Student: The target is histidinol-phosphatase from Bacillota: MTTEHFDLANPVTKVDDIPDYEMYSQTINSLNKRFGNRVLKGIKIGYIASEKDRIIDYLADKDYDLKILSVHHNGQFDYLDDEVKDMDPAIVIPQYFAQLSEALVVIEADVFAHFDYGFRVFGLSVAEFKQYEA

The starting minibinder is: SEEERRRLLRFTFLSEASSEILMDIRDIDNLEEISEIIIERFAAALEEVGDDEEERNEIEIAKYALLRLARNVSEKRRRQ

In silico complex, binder last:
């Protein structure tokens, strides 16, 4: 299985990563036809609320076998940036969970990757994590 | 290092199991029902890891994160 990448408003790269579905699909279909293979079509989707409608519109008429959903950034920073560990977890963690819960409701995906992405940098104990879940 | 490698292996395993639960959170509208599913699945996981405190803590964090997420998804659906 090969995957395309769909990532909008990335604050680190400053470049939108938008797939060329027609070229990708034609390539995979051609390979499967020529070699009798069953290579699956996949996409990794980085959810960002400010670009919700673009993501939905892109996916609406595409035929992927596997959709992998994740939340890597909030348009301001990537959750794994070194600077994040100096930020207030009481602000960052609820923001991350709000994005994650929205992503799960809005995007019909098959797999979710890296669900701890927005709190991994803090190295929390169970007791500390429970403080922030309110 | 060996400790970092062990952490990565455990986290990868928990992430794969958690993905199935995340899809259940999306598909099951009843918060009490999905909460029970999460609790039961992680109770089984805790039985498998034995007494390793670090492994138990990682499983507990994953459990509470998923329970919080289920509540958040339920609230978003109620408001829509």
């Amino acid at each position: 299985m090969t995957t395309e990448h769909f990532d909008l408003a990335n604050p680190v790269t400053k470049v939108d990563d938008i797939p060329d579905y027609e070229m990708y699909s034609q390539t995979i279909n051609s390979l499967n036809k020529r070699f009798g293979n069953r290579v699956l079509k996949g996409i990794k989707i980085g959810y960002i609320a400010s670009e919700k409608d673009r993501i939905i519109d892109y996916l609406a008429d595409k035929d992927y076998d596997l959709k992998i959903l994740s939340v890597h950034h909030n348009g301001q920073f990537d959750y794994l940036d070194d600077e994040v560990k100096d930020m207030d977890p009481a602000i960052v963690i609820p923001q991350y969970f709000a994005q994650l819960s929205e992503a799960l409701v809005v995007i019909e995906a098959d797999v979710f990757a890296h669900f701890d992405y927005g709190f991994r940098v803090f190295g929390l104990s169970v007791a500390e994590f429970k403080q922030y879940e309110a | 290092s060996e400790e970092e490698r062990r952490r990565l292996l455990r986290f990868t395993f928990l992430s794969e199991a958690s993905s199935e639960i995340l899809m259940d959170i999306r598909d099951i509208d009843n918060l009490e029902e999905i909460s029970e599913i999460i609790i039961e699945r992680f109770a089984a996981a805790l039985e498998e890891v034995g007494d390793d405190e670090e492994e138990r803590n990682e499983i507990e964090i994953a459990k509470y994160a998923l329970l919080r997420l289920a509540r958040n998804v339920s609230e978003k659906r109620r408001r829509q």

Tutor: All structures here, and all judgments of whether binding rises, falls or holds, are computed rather than measured.

Student: Binder E60, in helix 3, rests against target V126. What is the predicted verdict on E60->A: help, hindrance or neither?

Tutor: Neither, so the start remains our reference. Alanine only grazes V126, while binder N57 gains hydrogen bonds to the target backbone. The glutamate seems dispensable.

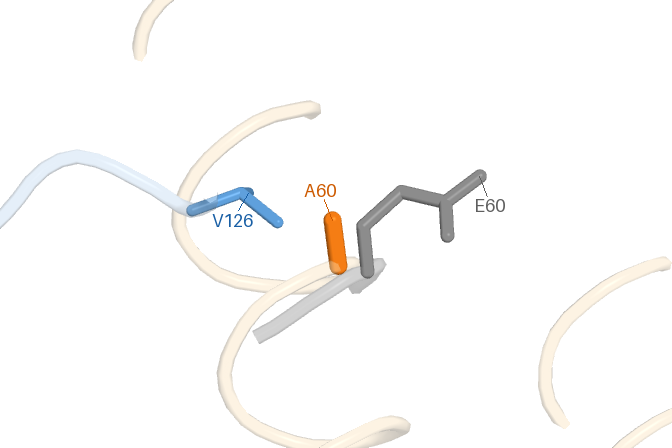
E60->A beside target V126, with the old side chain gray, the new one orange and target residues blue. Throughout, dashed lines are the polar contacts of just the one model drawn; some don't hold up in repeat predictions, and the text doesn't count them.

Student: Binder L22, in helix 1, contacts target L104 and F112, and N57 contacts V126. Is L22->Y + N57->H expected to hold on as well?

Tutor: No, less well, and no reliable pose emerges. Tyrosine may crowd that hydrophobic patch, but either mutation could be responsible.

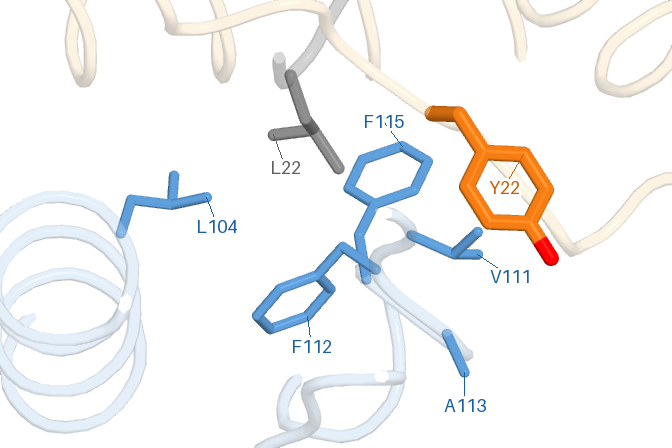
L22->Y overlaid on the reference pose, near target L104, F112 and F115.

Student: Binder Y64 lies against target V126, F129 and K130. Is Y64->F predicted to strengthen or weaken binding?

Tutor: Neither, and the reference stays. Phenylalanine keeps all those contacts, suggesting the hydroxyl adds little.

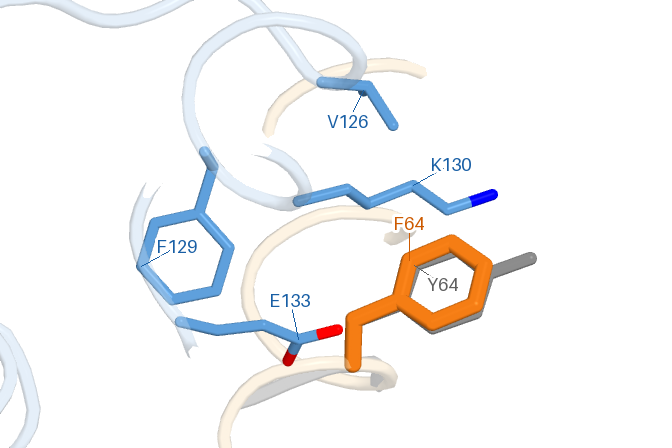
Y64->F with target V126, F129, K130 and E133.

Student: Binder R68, in helix 3, touches target F97, E133 and A134, hydrogen-bonding to E133's backbone. Is predicted binding gained or reduced with R68->W?

Tutor: Gained, making this the reference. Tryptophan loses that bond but contacts target I93, P94, F97, F129, Y132 and E133. Its broad ring probably covers this largely hydrophobic surface better than arginine does.

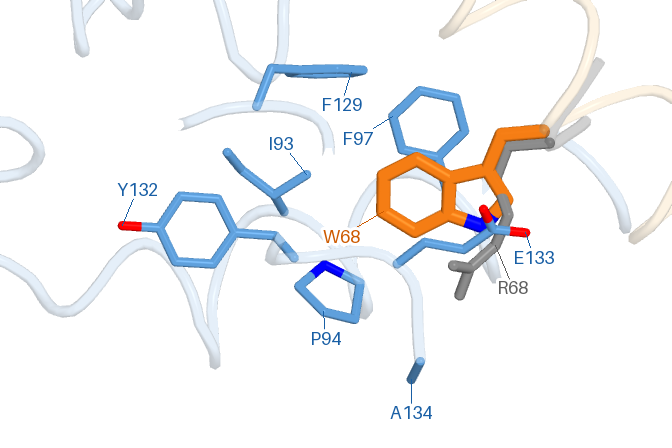
R68->W among target I93, P94, F97, F129, Y132 and E133.

Student: Binder N72 just brushes target F97, A98 and S101. Does N72->Q help or hinder in the predictions?

Tutor: It helps, and is carried forward. Glutamine hydrogen-bonds to S101, probably because the extra methylene brings its amide within reach.

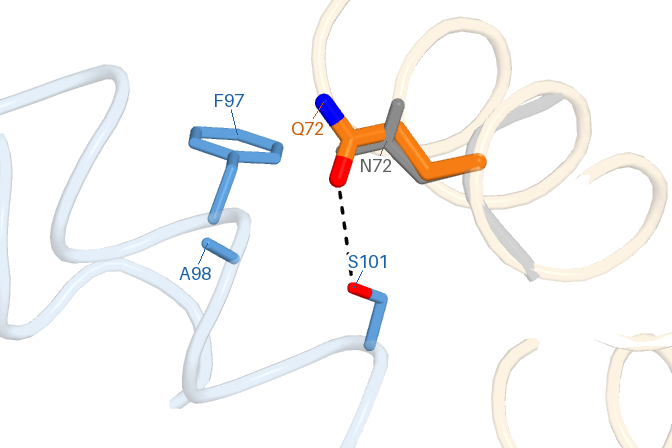
N72->Q near target F97, A98 and S101.

Student: Binder E60 still leans on target V126. With E60->S, is the modelled hold as good?

Tutor: Yes, about the same, so the reference stands. Serine also touches V126. As with alanine, neither length nor charge seems necessary.

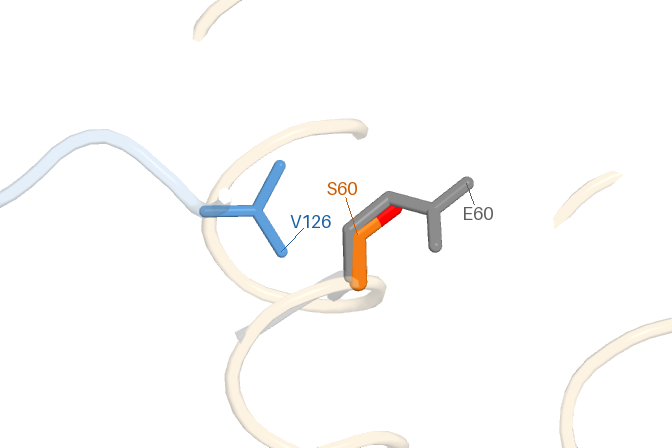
E60->S beside target V126.

Student: Binder L69, in helix 3, sits against target F97, L100, S101 and L104. Should L69->G strengthen or weaken predicted binding?

Tutor: Weaken it greatly, leaving no dependable pose. Glycine probably empties a hydrophobic pocket and may also loosen the helix.

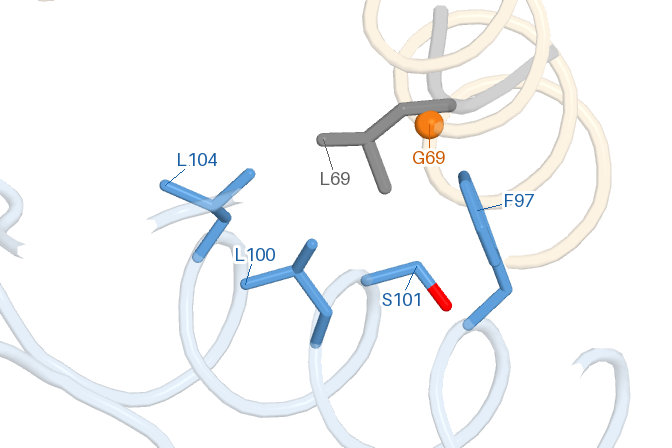
L69->G overlaid on the reference pose, with target F97, L100, S101 and L104.

Student: In helix 1, binder F11 now skims target H114, while L22 contacts L104, F112 and F115. Does F11->R + L22->M gain or lose computed binding?

Tutor: It gains, and becomes the reference. Methionine keeps leucine's partners and adds target L100, while arginine makes no lasting contact. Binder I25 and R26 reach L104, though Q72 loses its hydrogen bond. Methionine's flexibility may suit the patch, but neither mutation can be credited alone.

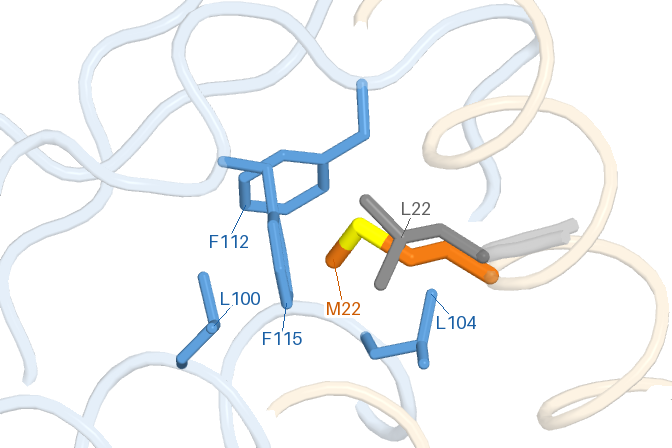
L22->M with target L100, L104, F112 and F115.

Student: Binder S18, in helix 1, nestles against target F115. What verdict do the predictions give S18->Q?

Tutor: A hindrance. Though longer, glutamine hardly touches F115. The helix may need a small residue here to lie close.

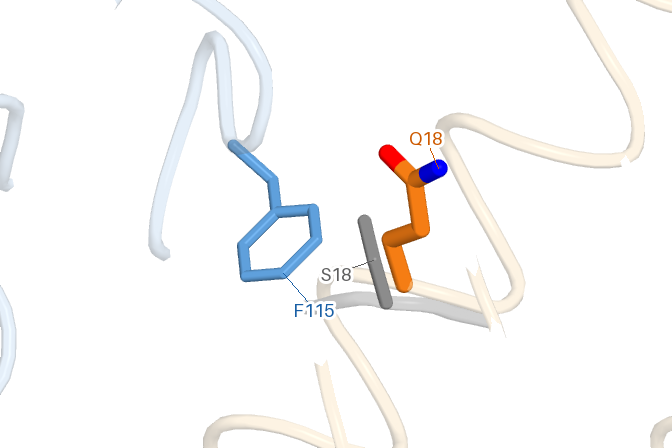
S18->Q beside target F115.

Student: Binder W68 covers the patch around target F97 and F129, and V73 touches S101 and V105. Is W68->V + V73->K expected to hold on as well?

Tutor: No, far less well, with no trustworthy pose. Valine probably leaves the patch uncovered, and lysine puts charge near hydrophobic V105. Their effects can't be separated.

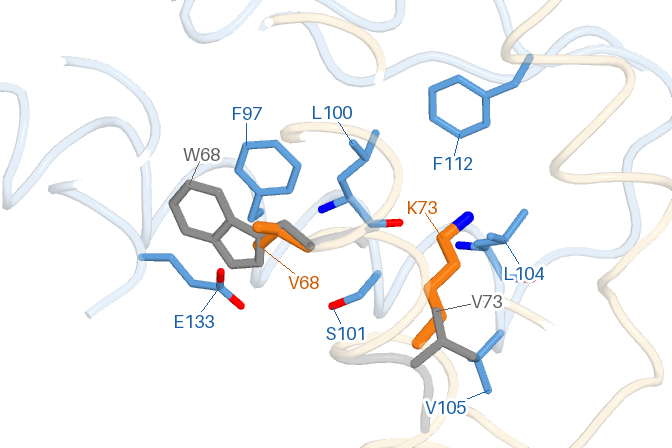
W68->V + V73->K overlaid on the reference pose, near target F97, S101, V105 and E133.

Student: Binder M22 contacts target L100, L104, F112 and F115. Is M22->E predicted to strengthen or weaken binding?

Tutor: Weaken it sharply. The pose shifts, moving glutamate to target V111 and A113. Despite new polar contacts, binder S18 leaves F115 and S19 loses its hydrogen bond to F112's backbone. Burying a charge in the original patch is probably too costly.

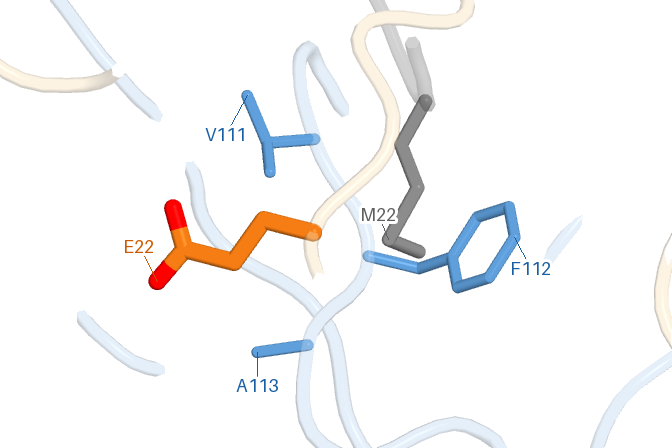
M22->E with target V111, F112 and A113, the old binder overlaid on the new pose.

Student: Binder L69 still meets target F97, L100, S101 and L104. Is predicted binding gained or reduced with L69->A?

Tutor: Greatly reduced, without a reliable pose. Alanine favors helices, so this result and glycine's together point to lost hydrophobic bulk.

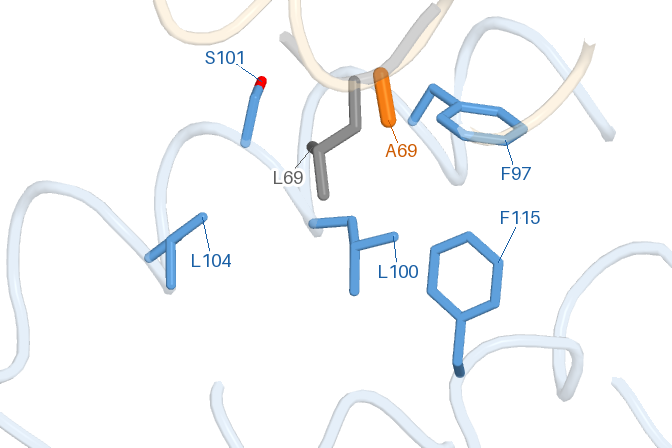
L69->A overlaid on the reference pose, near target F97, L100, L104 and F115.

Student: Binder L66, in helix 3, touches target F115. Would L66->Y be a predicted help or hindrance?

Tutor: A major hindrance, and no convincing pose forms. Tyrosine may be too large for the space beside F115.

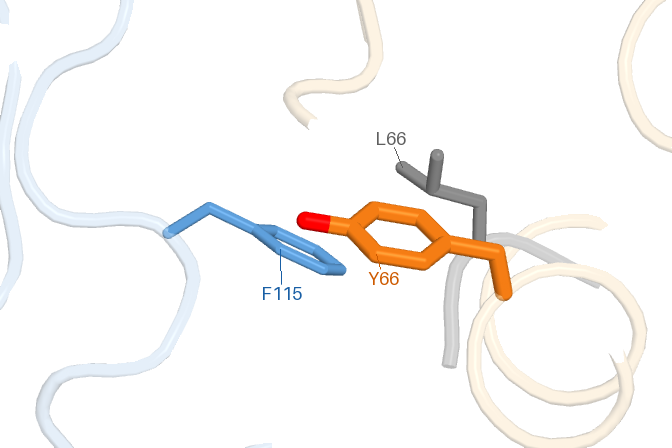
L66->Y overlaid on the reference pose, beside target F115.

Student: At that same contact with F115, does L66->V hold on as well in the model?

Tutor: Yes, even better, so it becomes the reference. Valine itself has no steady target contact. Binder S19 and L69 gain contact with F112, and R11 with R120, while M22 loses L100, L104 and F115. A smaller residue may let the helices settle differently, though these mixed changes don't clearly explain the gain.

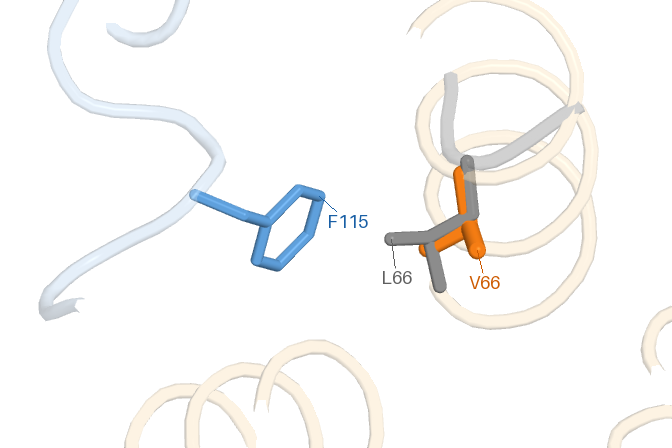
L66->V near target F115.

Student: Binder Y64 contacts target V126, F129 and K130, and R71 forms a salt bridge with E133. Is Y64->D + R71->E predicted to strengthen or weaken binding?

Tutor: Weaken it. Aspartate pairs with K130 but loses V126 and sits near negatively charged E133, while E71 loses the salt bridge. Repulsion and the missing ring may both contribute.

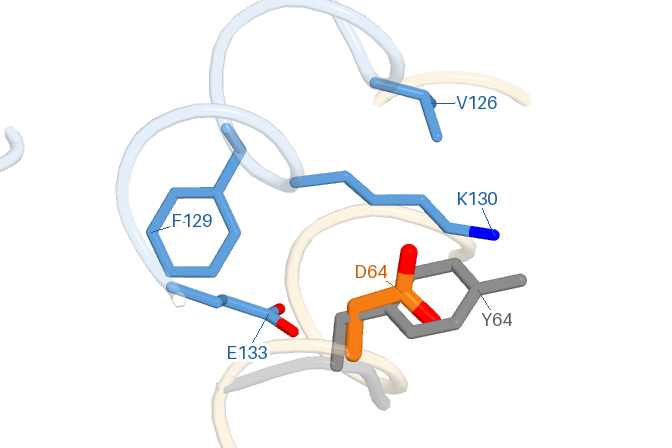
Y64->D with target V126, F129, K130 and E133.

Student: Binder L14, in helix 1, touches target F115, and W68 spans the patch around F97. Is computed binding gained or reduced with L14->H + W68->M?

Tutor: Heavily reduced, with no dependable pose. Methionine lacks tryptophan's broad face, and histidine is more polar than leucine. Either could be the cause.

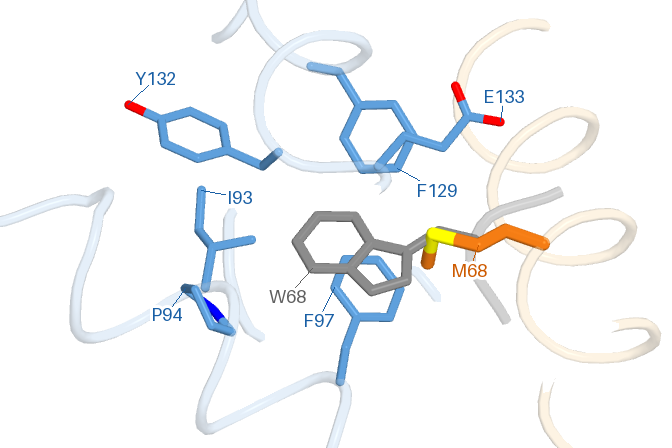
W68->M overlaid on the reference pose, near target I93, F97, F129 and Y132.

Student: Binder S18 still contacts target F115. With V66 in place, what is the predicted verdict on S18->Q?

Tutor: A large hindrance. Glutamine again only grazes F115, and binder S19 loses its hydrogen bond to F112's backbone. Extra bulk seems to disturb this close fit.

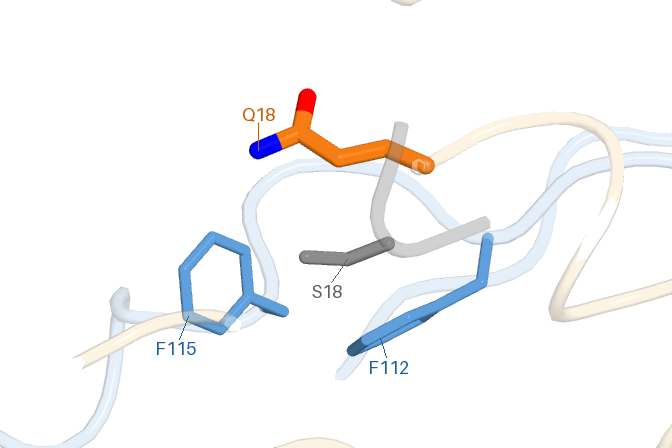
S18->Q with target F112 and F115.

Student: Which candidate is best overall?

Tutor: The one carrying F11->R + L22->M + L66->V + R68->W + N72->Q, predicted to bind far better than the start: SEEERRRLLRRTFLSEASSEIMMDIRDIDNLEEISEIIIERFAAALEEVGDDEEERNEIEIAKYAVLWLARQVSEKRRRQ

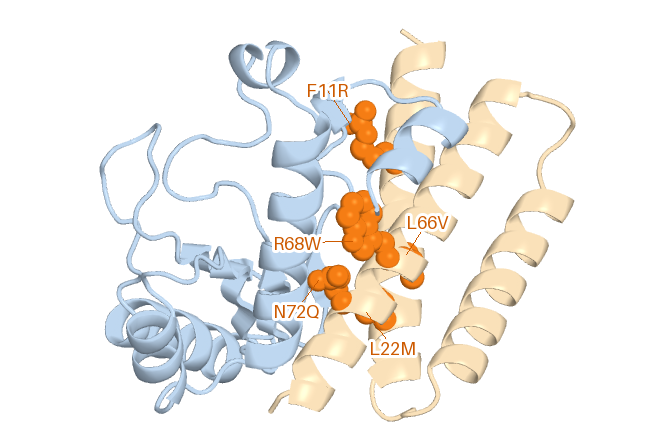
The final complex, with the target pale blue, the binder pale orange and side chains that differ from the start as orange spheres.

Student: What does this target want from a binder?

Tutor: The predictions favor hydrophobic coverage from helices 1 and 3. Binder position 68 does best with tryptophan over target I93, P94, F97, F129 and Y132, and 69 with leucine against F97, L100 and L104. Position 22 suits a nonpolar chain such as methionine beside F112, and 64 accepts tyrosine or phenylalanine. Near target F115, small residues are favored: serine at 18 and valine at 66.

Among polar features, the best design keeps binder S19 and R26 bonded to the target backbone and R71 paired with E133. Glutamine is favored at 72, although its hydrogen bond doesn't persist, and position 60 is tolerant.

The predictions argue against shrinking 69, enlarging 18 or 66, and placing an acid at 22. Replacing W68 or making 64 and 71 acidic also looks risky, though that evidence comes only from paired mutations.